Engineer: The target is a MaoC family dehydratase from Chryseobacterium: MITINSFDEYSSFVGKIIGTSDWHLVDQEQINKFAEATLDYQWIHVDKQKAESEGPFKSTIAHGYLLISLIPYLWKQIADVRNVKMEINYGIENFKFGQAVPVNSLIKLQATIKSVNNLKGTVKVIVEAKLFIKDYAKPAYVGDVVFLYHFI
The starting binder is a 122-residue nanobody: QVQLVESGGGLVQAGGSLRLSCAASGRTDSIDAMGWFRQAPGKERDIVAAIDLNDGEEYYADSVKGRFTISRDNAKNTVYLQMNSLKPEDTAVYYCNAESYDSGGYLIGQSWGQGTQVTVSS

A model of the two together, with the target as the first chain:
């Protein structure tokens, strides 16, 4: 985990991979809670018997959006951004879903700083997020996450 | 029904370079991605680098980006890993992996090589 204390420190990381999260287990309980929270009960996510017998993976799979929704949690294992008056999850851009994530897979986030710009006191940071699945070559997604900061 | 043979491992001094090769045979027209994984003593096997053979996208582990480069030779169904600026922590058995996907992009097949030892001395 790295510490970032200012706009200038953040800027020094542009173009660099700054780290990876720990492995995170995506279990059926987490998938079911996400289904309940979003009202997305599609059978491939929640119906074990049907997913195993009729599905292409012989298991349930995580929602693609669950995997994106985990970014703030996984990001905090990679970077500690300090001296912040305000931080906003501003956007997501250019996400391409790749490999589906079966239940009980281990995932980890790799983060690369793509840009850091000071826009009249609001610092806009673009982070490339790659989500790897243990023992799979193709990631579950690649995309950009946009954070806004006001530093103290 | 895909066979993978790694070569190019060995003993090298820290700061040195090695180039691993993985030759695929059998039903190679079904391969959609190839990659390299490694397992150091007492550690879990983890991704090193991968390449999607359909669009050429490359993926790298944080610990090797900037030092390792994955590439391919489609005429020979071979994938290479160029390893530069080697460190003692790169010491591991390196495994080649091949993946097949369905039309939706989901994994339907996976093959592993037997592994090749890389040892980086300090």
């Amino acid at each position: 985990m790295i510490t970032i204390n200012s706009f200038d420190e953040y800027s020094s990381f542009v173009g660099k991979i700054i780290g990876t999260s720990d492995w995170h287990l995506v279990d059926q309980e987490q998938i079911n809670k996400f289904a309940e929270a979003t009202l997305d009960y599609q059978w491939i996510h929640v119906d074990k018997q049907k997913a195993e017998s009729e599905g292409p993976f012989k298991s349930t799979i995580a929602h693609g959006y669950l995997l994106i929704s985990l970014i703030p949690y996984l990001w905090k294992q990679i970077a500690d951004v300090r001296n912040v008056k305000m931080e906003i999850n501003y956007g997501i851009e250019n996400f391409k879903f790749g490999q589906a994530v079966p239940v009980n897979s281990l995932i980890k986030l790799q983060a690369t700083i793509k840009s850091v710009n000071n826009l009249k006191g609001t610092v806009k940071v673009i982070v490339e997020a790659k989500l790897f699945i243990k023992d799979y070559a193709k990631p579950a997604y690649v995309g950009d996450v946009v954070f806004l900061y006001h530093f103290i | 029904q895909v066979q993978l043979v790694e070569s190019g491992g060995g003993l090298v001094q820290a700061g040195g370079s090695l180039r691993l090769s993985c030759a695929a045979s059998g039903r190679t027209d079904s391969i959609d991605a190839m990659g390299w994984f490694r397992q150091a003593p007492g550690k879990e096997r983890d991704i090193v680098a991968a390449i999607d053979l359909n669009d050429g996208e490359e993926y790298y582990a944080d610990s090797v980006k900037g030092r390792f480069t994955i590439s391919r030779d489609n005429a020979k169904n071979t994938v290479y890993l160029q390893m530069n600026s080697l460190k003692p922590e790169d010491t591991a058995v390196y495994y080649c992996n091949a993946e097949s996907y369905d039309s939706g992009g989901y994994l339907i097949g996976q093959s592993w090589g037997q592994g090749t030892q890389v040892t980086v001395s300090s």
Where do they meet?

Analyst: Mainly around the target loop from K134 to K138, numbering each chain sequentially, without an antibody scheme. Every structure and binding effect here is computed, not measured. Binder framework residues F37 and W112 lie against that loop, while binder E44, R45 and D52 form salt bridges with target K134, D135 and K138, respectively. In CDR3, E99 rests against target Y136 and A137 and hydrogen-bonds to the A137 backbone.

Engineer: What's the binding outcome of E57I+E99L?

Analyst: A predicted reduction. Binder E57, in CDR2, has no stable contact to lose, but leucine at 99 cannot make glutamate's hydrogen bond. That may be the cost, though the variant has no reliable pose to inspect.

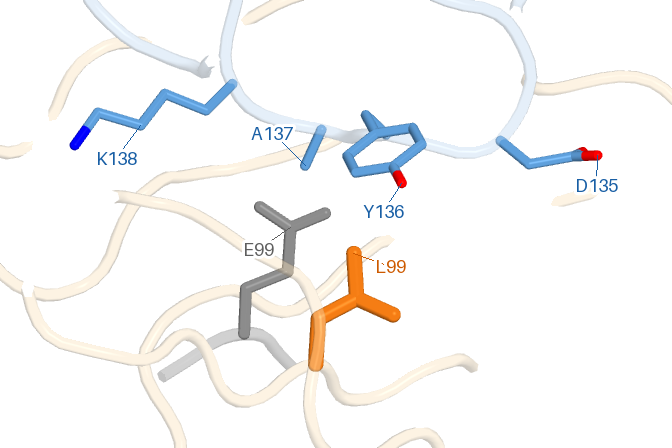
E99L beside target D135 to K138, with the old side chain gray, the new one orange and target residues blue. The close-ups each come from a single predicted structure, whose polar contacts are dashed; the discussion ignores those that don't recur across predictions.

Engineer: Would E99I+S103E bind better or worse than the current lead?

Analyst: Worse, by prediction. Binder S103, in CDR3, makes no lasting contact. Isoleucine at 99 offers the target backbone no polar partner, a plausible cause, but the new arrangement is uncertain.

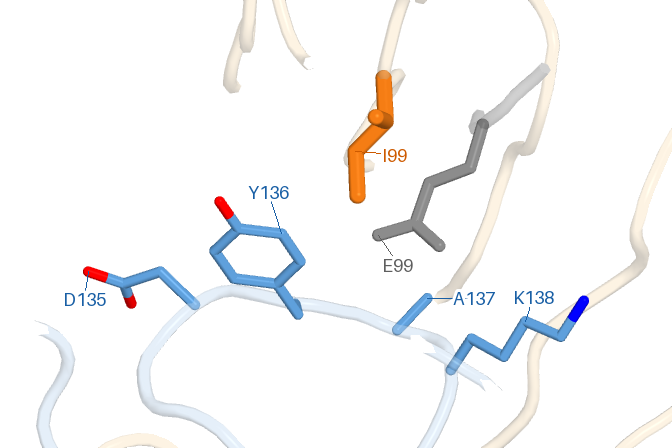
E99I beside target D135 to K138.

Engineer: Would skipping N54S+E99L+L107G mean missing a better binder?

Analyst: No, predicted binding declines. Binder N54, in CDR2, has no steady partner, whereas CDR3's L107 touches target Y136 and bonds through its backbone to target Q99. Glycine removes that side chain and may loosen the loop, while 99 again loses its polar tip. No dependable pose emerges.

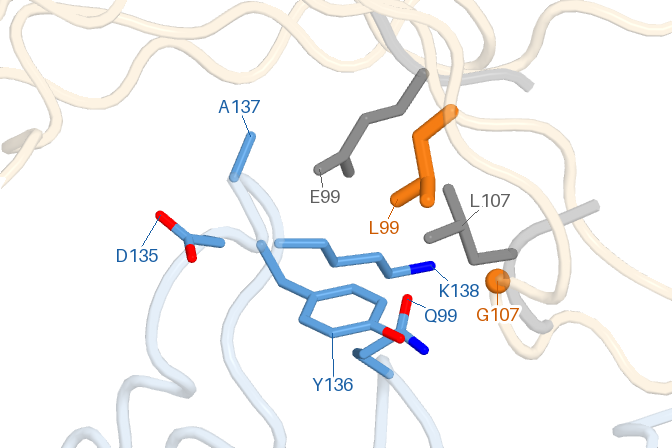
E99L+L107G near target Q99 and D135 to K138.

Engineer: What does E58T+E99Q do to the strength of the complex?

Analyst: It is predicted to weaken it. Binder E58, in CDR2, has no consistent contact, and glutamine retains glutamate's length and ability to hydrogen-bond. With the variant's placement unresolved, the contacts don't explain this.

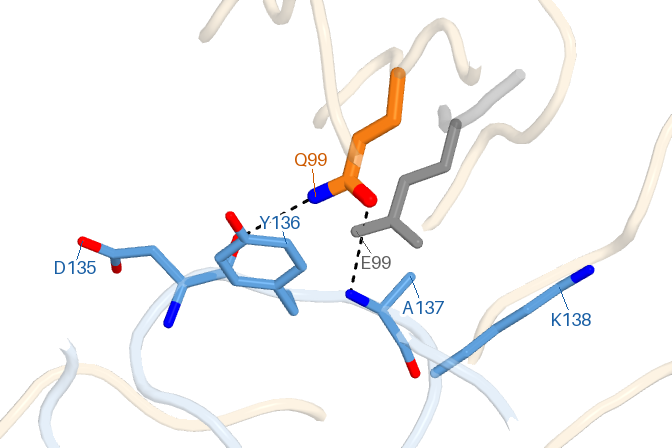
E99Q beside target D135 to K138.

Engineer: Does A50L+E99F improve on the current lead?

Analyst: No, modelled binding declines. Binder A50, in CDR2, and E99 both sit against target A137. Larger side chains could crowd that spot, and phenylalanine forfeits the hydrogen bond, but there is no trustworthy pose to check.

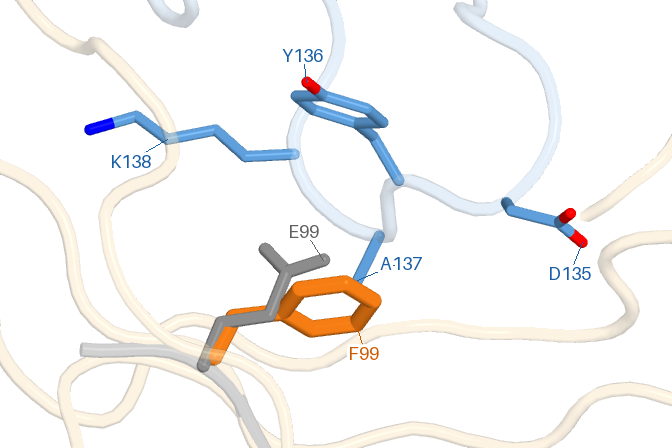
E99F laid onto the earlier design's pose, beside target D135 to K138.

Engineer: Is E99G+L107V a stronger or weaker binder?

Analyst: Weaker, as computed. Both original side chains touch target Y136, so trimming them plausibly leaves its ring less covered, and glycine also gives up the side-chain bond to target A137. Where this variant sits is unclear.

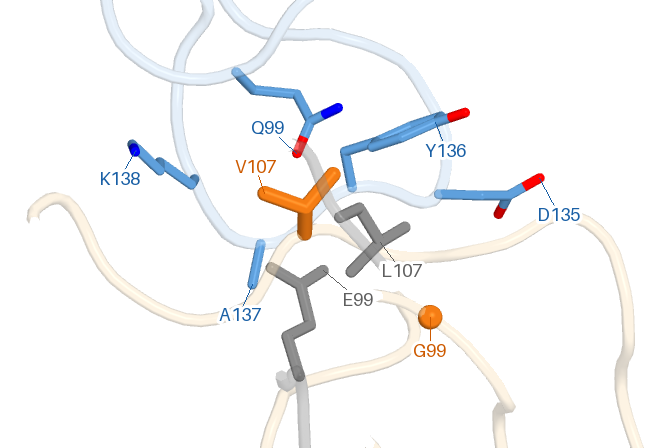
E99G+L107V near target Q99 and D135 to K138.

Engineer: What's the outcome of Y59I+S103E?

Analyst: A large predicted improvement, making this the current lead. In CDR2, Y59 lies against target K130 and P139; I59 keeps P139 and trades the lysine for target F132. A compact hydrophobic side chain may suit those two rings better. Binder E103 finds no steady partner, though this trial doesn't separate the substitutions. Elsewhere, target K138 gains a bond to the binder's G105 backbone and loses its salt bridge with binder D52.

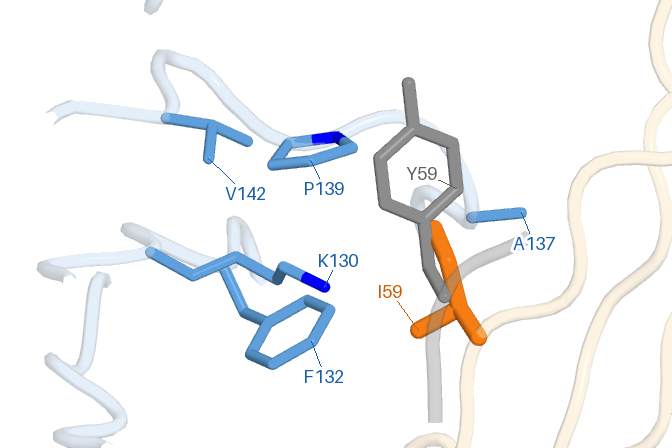
Y59I among target K130, F132, A137, P139 and V142.

Engineer: Would A50Y+Y106M+Q110R bind better or worse than that lead?

Analyst: Far worse, by prediction. In the lead's CDR3, Y106 lies against target F57, Q99 and A100, and binder Q110 bonds to the target's D135 backbone. Losing the ring, disturbing that bond or adding bulk where binder A50 grazes target A137 could each hurt. The variant cannot be placed reliably.

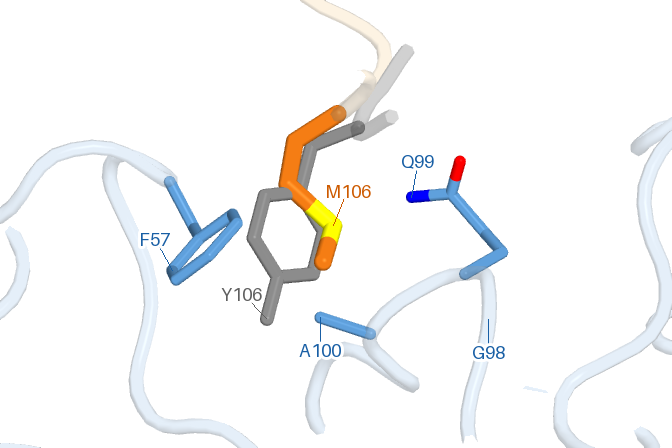
Y106M near target F57, G98, Q99 and A100.

Engineer: Would leaving out Y101F+Q110L cost me a better binder?

Analyst: No, binding is expected to decline. In CDR3, F101 keeps tyrosine's contact with target K138 and adds target Q99. Binder L110 touches target Y136 but gives up the D135 hydrogen bond, and the backbone bonds from binder G105 and L107 disappear. The added contacts apparently don't compensate.

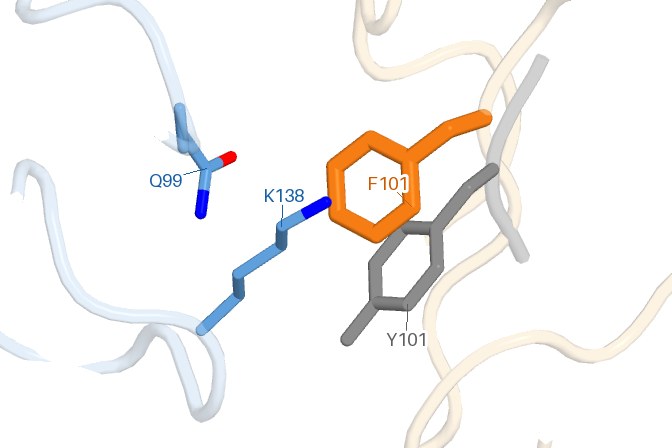
Y101F beside target Q99 and K138.

Engineer: What does I59L+E99D do to the complex?

Analyst: It weakens it greatly in the prediction. Binder L59 keeps target P139 but loses F132. Binder D99 still bonds to the target's A137 backbone, yet the shorter side chain no longer nestles against Y136 and A137. Both substitutions preserve chemical character, which suggests shape and reach matter.

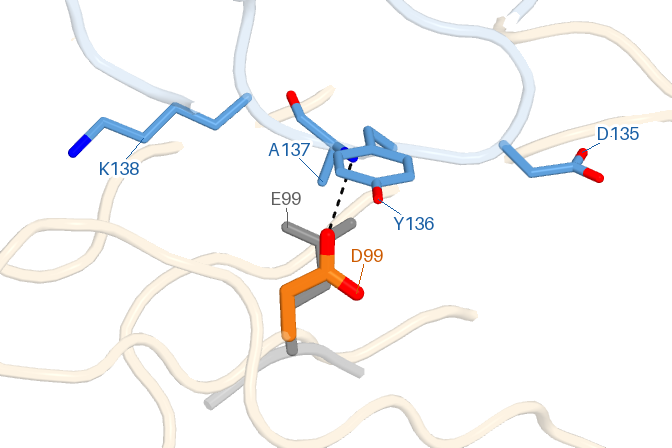
E99D beside target D135 to K138.

Engineer: Does A50G+N97Q+Y106F improve binding over the current lead?

Analyst: No, predicted binding is on a par, so the lead stays. Binder G50 only grazes target A137, as alanine does. In CDR3, Q97 replaces a marginal contact with a bond to the target's D135 backbone. Binder F106 keeps target F57 and A100 and exchanges Q99 for P56, so the hydroxyl seems dispensable in this combination.

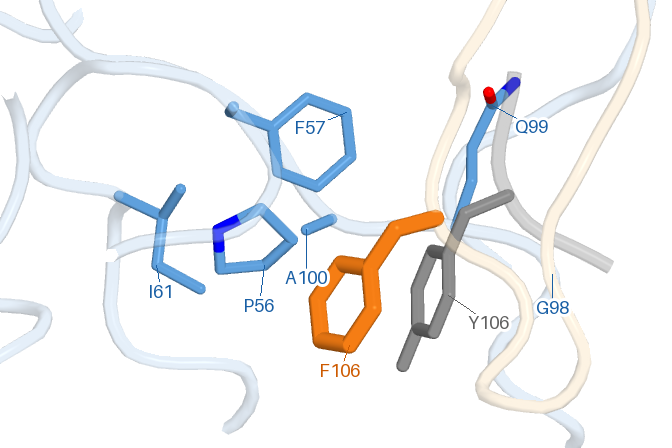
Y106F near target P56, F57, I61 and G98 to A100.

Engineer: Is A50L+Y101N+G105S stronger or weaker than the current lead?

Analyst: Much weaker, as modelled. The lead holds target K138 with binder Y101's ring and G105's backbone. Asparagine removes the ring, serine may restrict the CDR3 backbone, and leucine at 50 may crowd target A137. Without a credible pose, these remain possibilities.

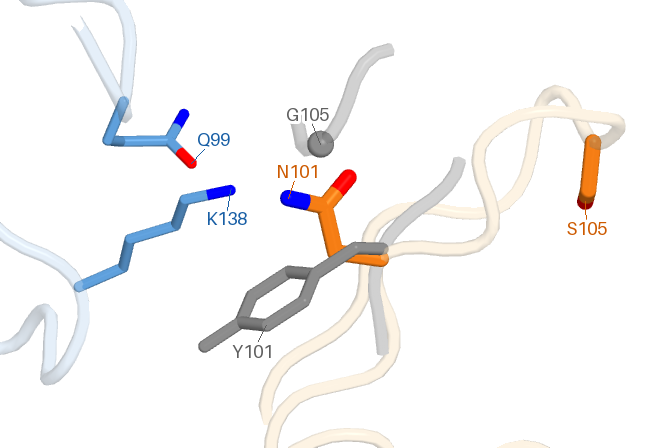
Y101N+G105S laid onto the earlier design's pose, near target Q99 and K138.

Engineer: What's the binding outcome of E57S+I59Y?

Analyst: A large predicted reduction. Binder position 57 has no stable contact either way, while the restored tyrosine merely brushes target K130, giving up isoleucine's fit against F132 and P139. Binder E103 is still present, which points toward I59 in the earlier gain, although E57S prevents a clean comparison.

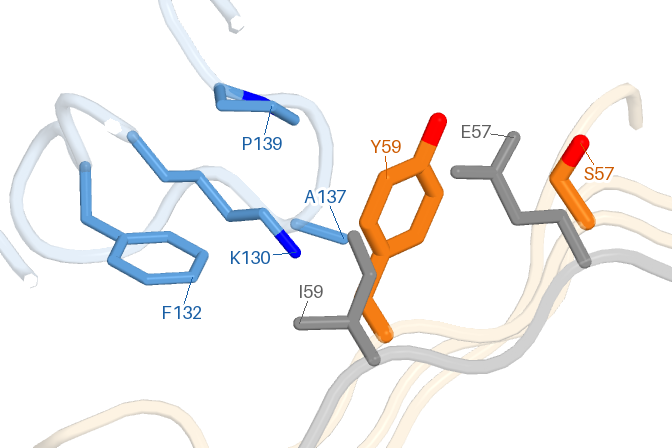
E57S+I59Y with target K130, F132, A137 and P139.

Engineer: Would E99Q+G104F bind better or worse than the current lead?

Analyst: Better, by prediction, and both substitutions carry forward. Binder Q99 keeps glutamate's contacts and adds a bond to the target's D135 backbone, plausibly because an amide donates hydrogen bonds as well as accepting them. CDR3 position 104 has no steady contact before or after. Binder D52 regains target K138, while binder I59 loses target F132. Since E99Q fares worse alongside E58T in the starting design, its value may depend on context, or F104 may help indirectly.

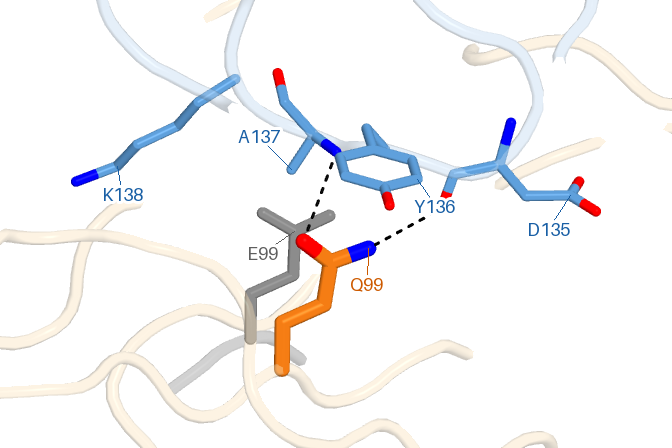
E99Q beside target D135 to K138.

Engineer: Would dropping Q99S+Y106V mean missing a better binder?

Analyst: No, computed binding falls. Binder S99 only skims target A137, losing glutamine's bonds to the backbone. Binder V106 retains target F57 but loses target Q99 and A100. Both side chains seem too short for their sites.

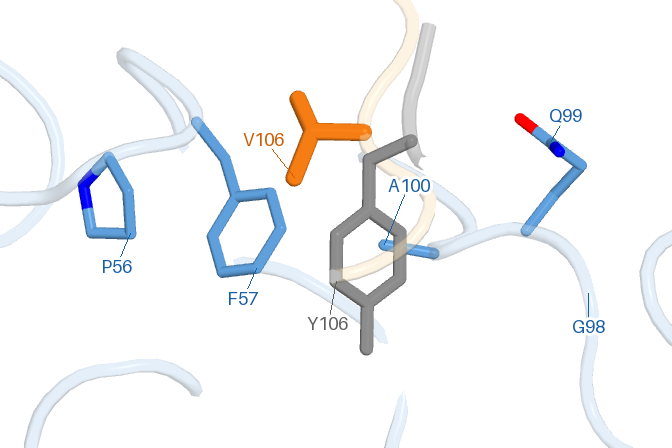
Y106V near target P56, F57 and G98 to A100.

Engineer: What does Q99V+Y106F do to the strength of the complex?

Analyst: It is predicted to weaken it sharply, leaving no convincing pose. Valine cannot reproduce binder Q99's bonds to target D135 and A137. Phenylalanine retains a ring for target F57 and is tolerated in an earlier combination, so valine is the likelier cause.

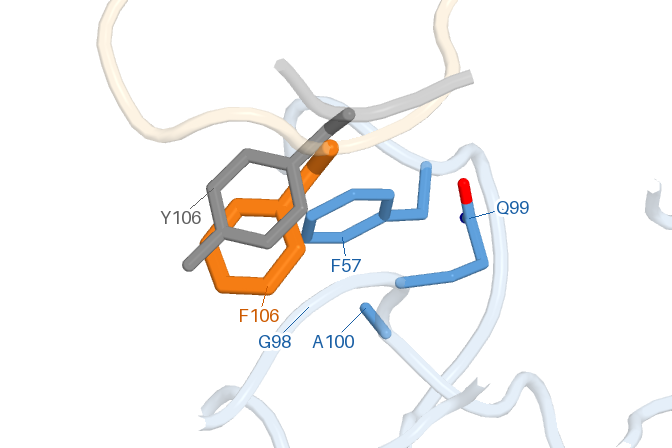
Y106F near target F57, G98, Q99 and A100.

Engineer: Does E58T+Q99E+L107K improve on the current lead?

Analyst: Yes, predicted binding improves, and it becomes the lead. Binder K107 keeps leucine's contacts with target Y136 and Q99 and adds a bond to the target's D135 backbone. Lysine may suit this spot because its hydrocarbon stem can cover the ring while its amine reaches a carbonyl. Binder E99 holds target A137 but loses D135 and Y136, binder Q110 bonds to target D135, and binder position 58 still lacks a steady contact. No substitution is isolated here.

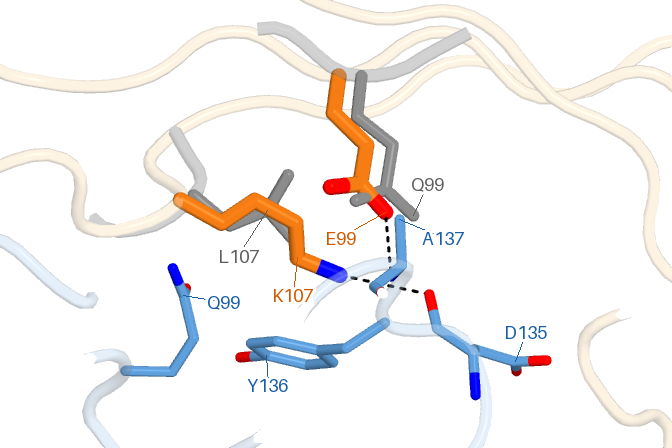
Q99E+L107K near target Q99, D135, Y136 and A137.

Engineer: Which design is best overall?

Analyst: The one carrying E58T+Y59I+S103E+G104F+L107K, with a confidently modelled interface and far better predicted binding than the start: QVQLVESGGGLVQAGGSLRLSCAASGRTDSIDAMGWFRQAPGKERDIVAAIDLNDGETIYADSVKGRFTISRDNAKNTVYLQMNSLKPEDTAVYYCNAESYDEFGYKIGQSWGQGTQVTVSS

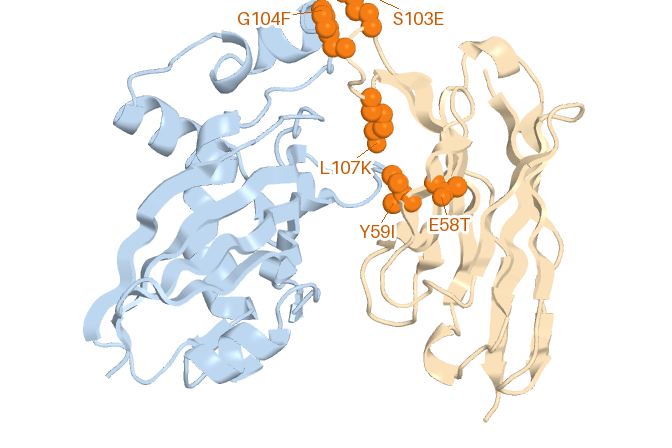
The final complex, with the target pale blue, the binder pale orange and side chains that differ from the start as orange spheres.

Engineer: What does this target want from a binder?

Analyst: The predictions favor hydrogen bonds to the target backbone at D135 and A137, surrounded by close packing. On the binder, that means glutamate or, in some contexts, glutamine at 99, lysine at 107 and glutamine at 110, with aromatic rings at 101 and 106 for target K138 and F57. Binder F37 and W112 cover target D135, while binder E44, R45, D46 and D52 supply salt bridges. Isoleucine is favored at binder 59, although its contacts don't persist in the final model, and direct contacts explain no benefit from binder T58, E103 or F104.

Because the substitutions come in groups, the cautions are inferences too: avoid short or purely hydrophobic side chains at binder 99, bulk at 50, and losing the rings at 101 and 106.